# Lab notebook: a three-helix minibinder against a LytTR domain

The target is a LytTR family DNA-binding domain-containing protein from Enterococcus cecorum, possibly one domain of a longer chain. LytTR domains are best known as the DNA-binding parts of bacterial transcription regulators. Every structure and every outcome here is computed; nothing has been measured in an assay.

Target sequence: GLKEKEKVRIDLKDIQRIYSANKQVFCMVNGQEYQLLERLYQLQEKLPNSFVQISRTEMIQIQAVNKLAITRSGIIEIIFKDRQKTSASRRYLKKVKEVLEHA

Starting binder, 68 residues: SEEERKKALTFIHAMVFFQFVDNMREKGINDKAKIKREGMKKLSKNYSQVGFSDEEISEIFDKVLAKL

The site combines several surfaces of the target. Strand residues such as I54, L68, I70, I76 and I78 and helix residues V96, V99 and L100 offer nonpolar surface. Around them lie polar or charged groups: N49 and S50 in a loop, K81, R91 and Y92 in other loops, and K95, E98 and H102 on the last helix. The binder lays its helix 1 across much of this surface, while helices 2 and 3 add contacts at the sides. Each trial below changes one or two binder residues in the best design so far, which at first is the starting binder.

## Trial 1: R5Y/F11Y

Both substitutions are in helix 1. R5 hydrogen-bonds to the target's V65 and N66 and sits near K81, whose charge is also positive. F11 is buried among L68, I76, L93, V96 and L100. The double variant is inferior by the score, so the best design so far is unchanged. Neither tyrosine is placed reliably by the model. One plausible reason is that Y11 brings a polar hydroxyl to a nonpolar pocket, but the trial cannot separate the two changes.

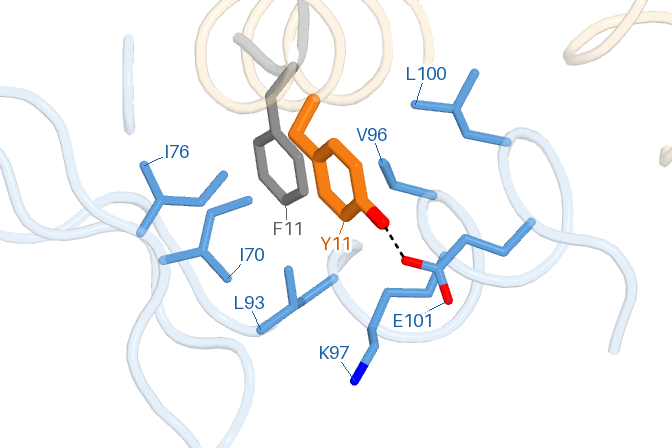
F11Y in close-up, with the old side chain gray, the new one orange and target residues including I70, I76, L93, V96 and L100 blue. The close-ups each come from a single predicted structure, whose polar contacts are dashed; the text follows the consensus of the predictions, so the two can differ.

## Trial 2: F18I/K63A

F18, in helix 1, touches Y92, K95, V96 and V99 of the target. K63, in helix 3, lies against V99. The pair scores level with the best design so far, which is kept. I18 still meets Y92, K95 and V96 but loses V99, and A63 hardly reaches V99. Elsewhere, binder A14 loses V96 and D22 loses its packing against Y92. Isoleucine probably serves here because it is still nonpolar and covers most of the same surface.

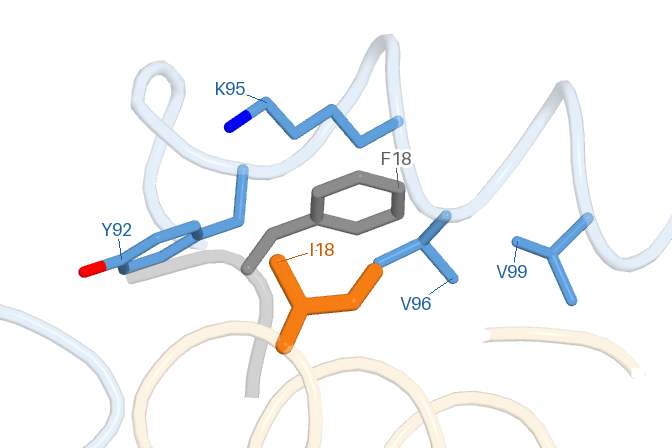
F18I in close-up beside target residues Y92, K95, V96 and V99.

## Trial 3: A8V

A8 is a small helix 1 residue resting against K67 and L68 of the target. This single substitution scores far below the best design so far, which stays in place. V8 has no dependable modelled position, so its contacts cannot be read. The likely problem is size: even two extra methyl groups may be too much where the helix runs close to the target.

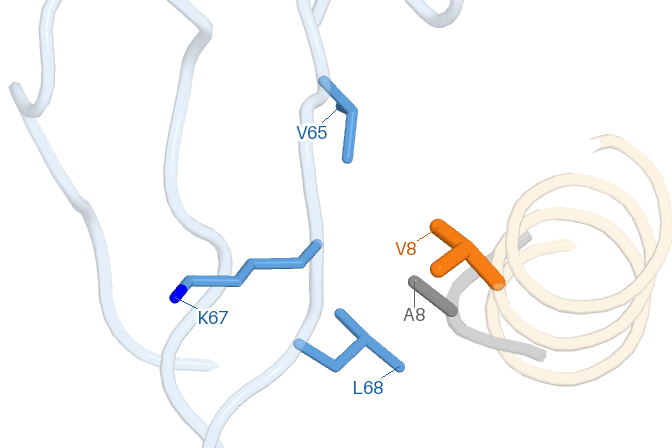
A8V in close-up beside target residues V65, K67 and L68.

## Trial 4: F11N/M15F

F11 fills the pocket formed by L68, I76, L93, V96 and L100. M15, further along helix 1, touches I54 and Y92. Changing both brings a large predicted loss, and the best design so far carries on unchanged. The model settles on no trustworthy arrangement for either new residue. Asparagine is a poor match for the nonpolar pocket, which may explain much of the loss, though M15F could contribute.

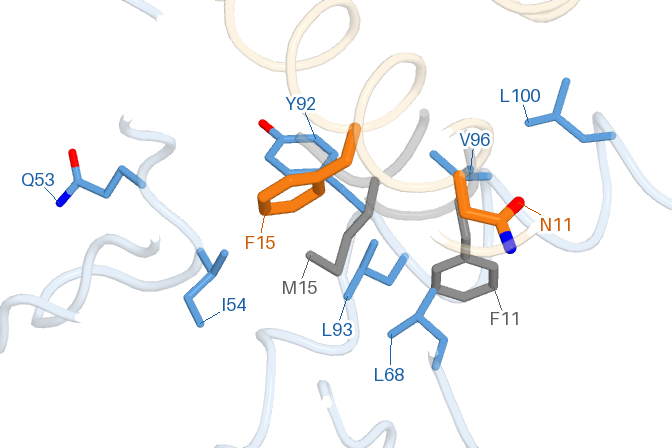
F11N and M15F in close-up, with target residues including I54, L68, Y92, L93 and V96.

## Trial 5: R5E/F18L

R5 again supplies hydrogen bonds to V65 and N66 near K81, and F18 covers Y92, K95, V96 and V99. By the score, the double variant is far inferior, and it is not carried forward. Its interface is too uncertain to give contacts. R5E reverses a charge and F18L removes an aromatic ring; the trial does not show which matters more.

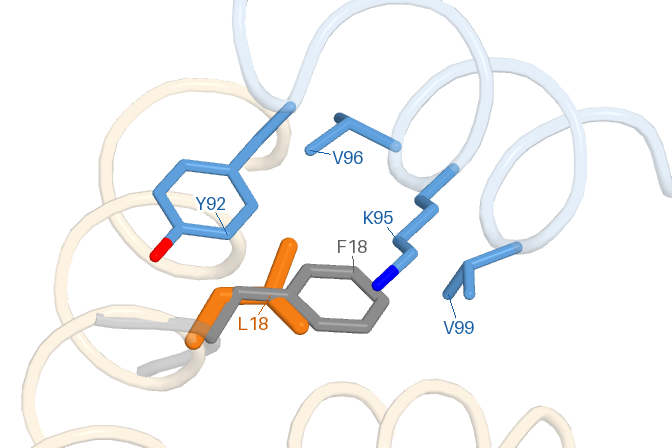
F18L in close-up, the variant laid onto the earlier design's pose, beside target residues Y92, K95, V96 and V99.

## Trial 6: A14K/N46G

A14, in helix 1, touches V96 of the target. N46, in helix 2, touches the target's N49 and V52. The outcome is a large predicted loss, leaving the best design so far as it was. Neither replacement is confidently placed. A charged lysine facing nonpolar V96 is a likely liability, but N46G also strips away a side chain that made contacts, so the blame stays shared.

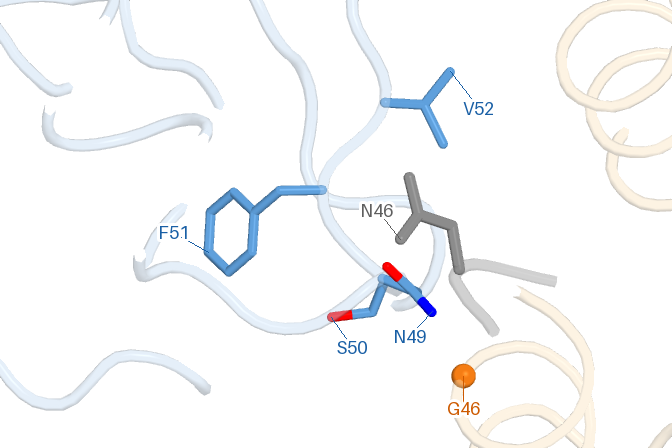
N46G in close-up beside target residues N49, S50, F51 and V52.

## Trial 7: V50W

V50, in helix 2, touches I62 and Q63 of the target. Its replacement by tryptophan scores below the best design so far, which is retained. W50 still meets I62 but no longer Q63, and neighboring N46 loses V52. The much larger side chain probably disturbs its surroundings without adding contact.

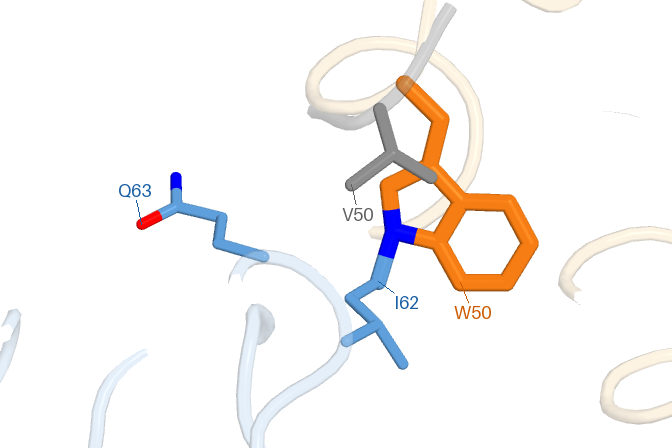
V50W in close-up beside target residues I62 and Q63.

## Trial 8: Q49N/V64A

The side chain of binder Q49, in helix 2, hydrogen-bonds to the backbone of target S50. V64, in helix 3, only grazes V99. The two substitutions leave the score about where it was, and the best design so far is not replaced. N49 of the binder has only faint contact with the target's N49 and Q63, A64 still grazes V99, and binder K67 gains a contact with E98. The shorter asparagine probably cannot keep the old hydrogen bond, yet the predicted cost is negligible in this pairing.

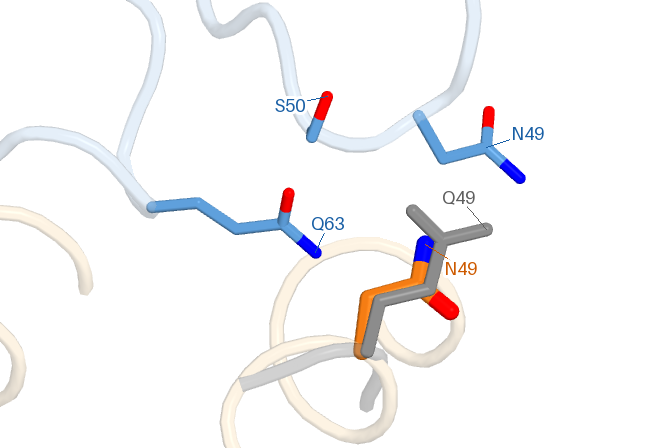
Q49N in close-up beside target residues N49, S50 and Q63.

## Trial 9: F11M

F11 is changed alone here, from its place among L68, I76, L93, V96 and L100. Methionine is inferior by the score, and phenylalanine stays. M11 keeps L68, V96 and L100 but loses I76 and L93. Nearby M15 also loses I54 and Y92, while K67 gains E98. Methionine is nonpolar too, so the likely shortfall is the missing ring, which filled more of the pocket.

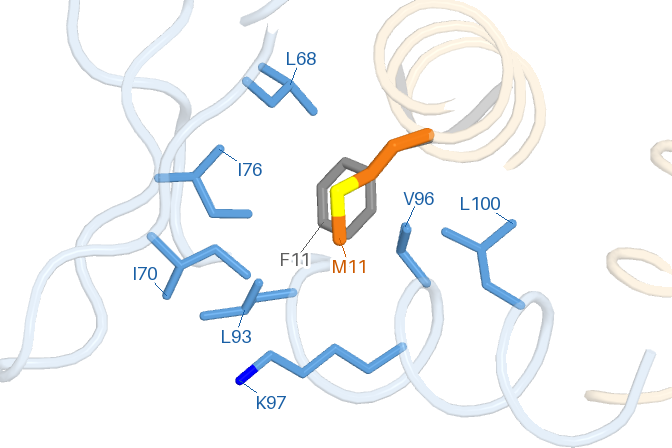
F11M in close-up beside target residues including L68, I76, L93, V96 and L100.

## Trial 10: K63E

K63, in helix 3, lies against V99 of the target. Reversing its charge scores above the best design so far, so K63E is carried forward. E63 still touches V99. Around it, F11 gains A88 but loses L93, Q49 gains the target's N49, K67 gains E98, and M15 loses Y92. These mixed changes do not clearly explain the gain.

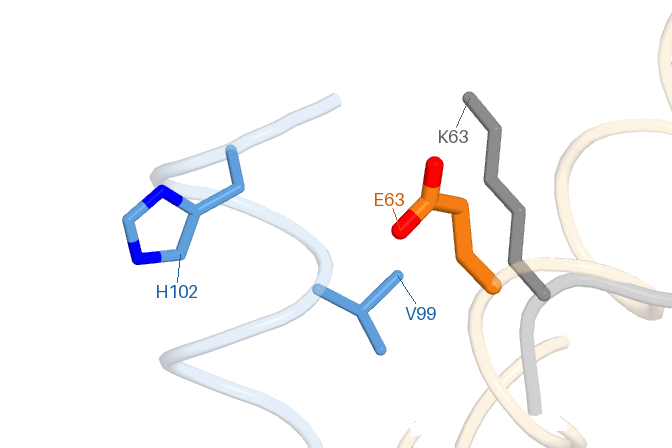
K63E in close-up beside target residues V99 and H102.

## Trial 11: Y47F/L68D

In the design carrying K63E, neither Y47 of helix 2 nor L68 at the binder's C-terminal end has a steady contact with the target. Together the substitutions give a predicted gain, and both join the best design so far. F47 now meets V52 and I62, while D68 remains free of the target. F11 regains L93 and loses A88, and Q49 gains hydrogen bonds to Q63 through both its backbone and its side chain. Losing the tyrosine hydroxyl plausibly suits nonpolar V52 and I62, but the share due to L68D is unknown.

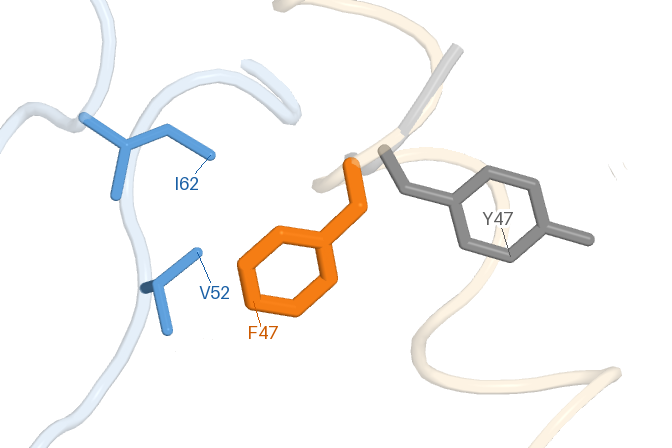
Y47F in close-up beside target residues V52 and I62.

## Trial 12: F18R/K67E

F18 still covers Y92, K95, V96 and V99, and K67 of helix 3 touches V99. This pair is far inferior by the score and is dropped. No reliable contacts can be assigned to R18 or E67. R18 would put a positive charge near K95 in place of a nonpolar ring, a probable handicap, although K67E may add to the loss.

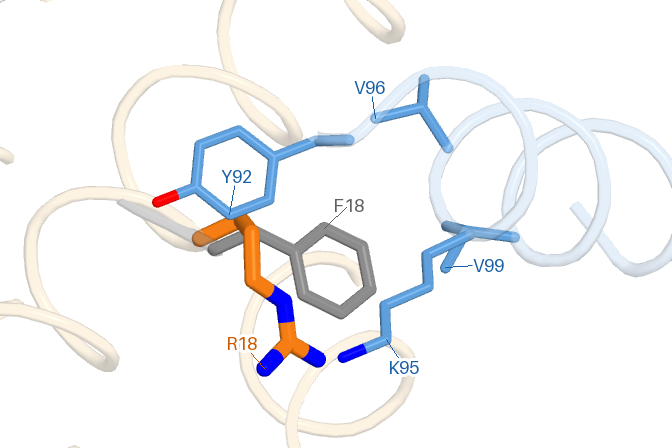
F18R in close-up, the variant laid onto the earlier design's pose, beside target residues Y92, K95, V96 and V99.

## Trial 13: A8R/F18L

A8 sits against K67 and L68 of the target, and F18 against Y92, K95, V96 and V99. The score falls far below that of the best design so far, which remains the reference. The model again offers no firm contacts for the new residues. Arginine is both bulky and positively charged beside K67, a likely difficulty, but F18L is not tested separately.

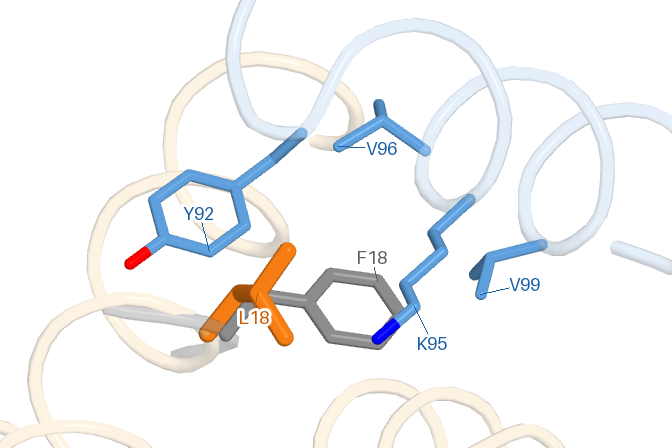
F18L in close-up, the variant laid onto the earlier design's pose, beside target residues Y92, K95, V96 and V99.

## Trial 14: D22G/Q49K

D22, in helix 1, forms a salt bridge with R91 and both hydrogen-bonds to and packs against Y92. Q49 touches the target's N49 and hydrogen-bonds to Q63. The double variant suffers a large predicted loss and is set aside. Its interface cannot be modelled with confidence. Glycine has no side chain to keep the salt bridge, which is a likely cause, but the contribution of Q49K is not isolated.

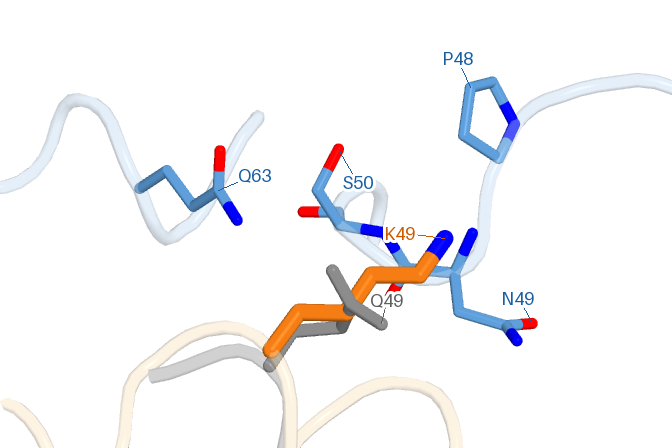
Q49K in close-up, the variant laid onto the earlier design's pose, beside target residues P48, N49, S50 and Q63.

## Trial 15: H13N/A14I

These helix 1 neighbors differ in role: H13 has no steady contact with the target, while A14 touches V96. The pair is superior by the score and enters the best design so far. N13 merely brushes I62, whereas I14 reaches V96, V99 and L100. E63 gains a hydrogen bond to H102, and the backbone of K42 gains one to the target's N49. In exchange, K45 loses N49, and N46 gives up V52 and a bond to the F51 backbone while gaining I62. The larger nonpolar side chain at 14 probably helps, though H13N is not ruled out as a contributor.

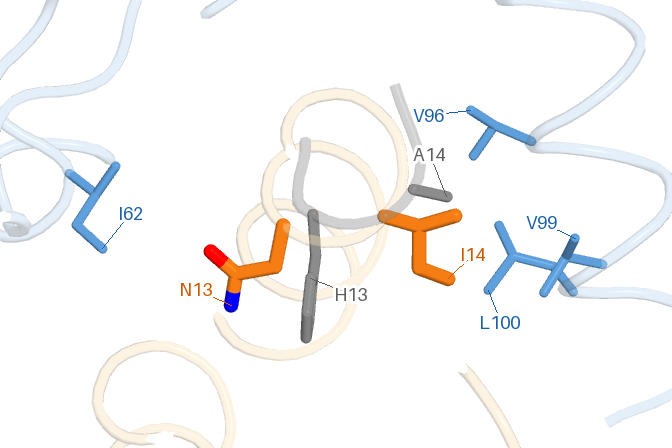
H13N and A14I in close-up beside target residues I62, V96, V99 and L100.

## Trial 16: F11L

F11 now touches L68, I70, I76, L93 and V96. Leucine in its place scores far below the best design so far, so phenylalanine is kept. L11 retains L68 and V96 and gains L100, but loses I70, I76 and L93. As a smaller side chain without a ring, it probably leaves part of the pocket unfilled.

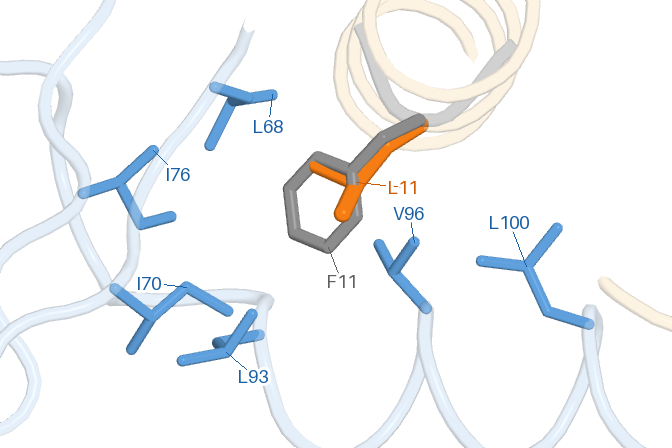
F11L in close-up beside target residues L68, I70, I76, L93, V96 and L100.

## Trial 17: K67Y

K67, in helix 3, touches E98 and V99 of the target. Tyrosine here makes no clear difference to the score, and K67 is retained. Y67 touches K95 and E98 and hydrogen-bonds to E98, but loses V99, as does neighboring V64. The new hydrogen bond may roughly offset those losses.

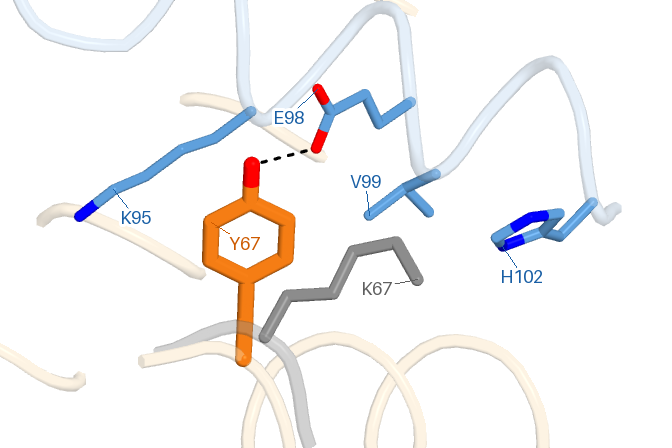
K67Y in close-up beside target residues K95, E98, V99 and H102.

## The final design

The best design overall is the one from trial 15, which carries H13N/A14I/Y47F/K63E/L68D. It scores far above the starting binder, and its predicted interface is confident.

Final sequence: SEEERKKALTFINIMVFFQFVDNMREKGINDKAKIKREGMKKLSKNFSQVGFSDEEISEIFDEVLAKD

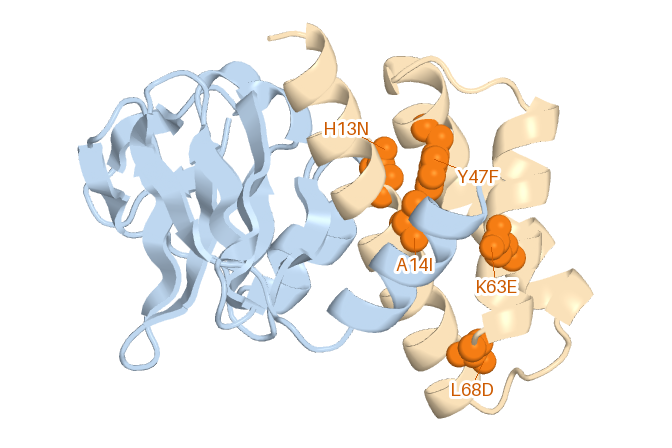
The whole final complex, with the target pale blue, the binder pale orange and the side chains that differ from the start shown as orange spheres.

## What this target wants from a binder

The predictions favor a helix 1 that presents a nonpolar face with closely matched sizes. Position 11 is the clearest case: it wants phenylalanine among L68, I70, I76, L93 and V96. Methionine and leucine each lose ground alone, and tyrosine and asparagine do so in pairs. Position 8 favors alanine; valine alone is costly, and arginine fails in a pair. Position 14 appears to welcome a larger nonpolar residue against V96, V99 and L100, while lysine there belongs to a failed pair.

Position 18 is less settled. Phenylalanine is the safest choice beside Y92, K95, V96 and V99. Isoleucine holds level in one pair, but leucine and arginine appear only in pairs that fail badly. D22, with its salt bridge to R91, and R5, with its hydrogen bonds to V65 and N66, also look worth keeping, though neither is tested alone.

At the sides, helix 2 seems to suit phenylalanine at 47, near V52 and I62, and favors valine over tryptophan at 50. In helix 3, glutamate at 63 is favored on its own evidence and later bonds to H102, while position 67 accepts lysine or tyrosine. The main things to avoid are polar groups in the position 11 pocket, extra bulk at position 8, and, more tentatively, positive charge at positions 14 and 18.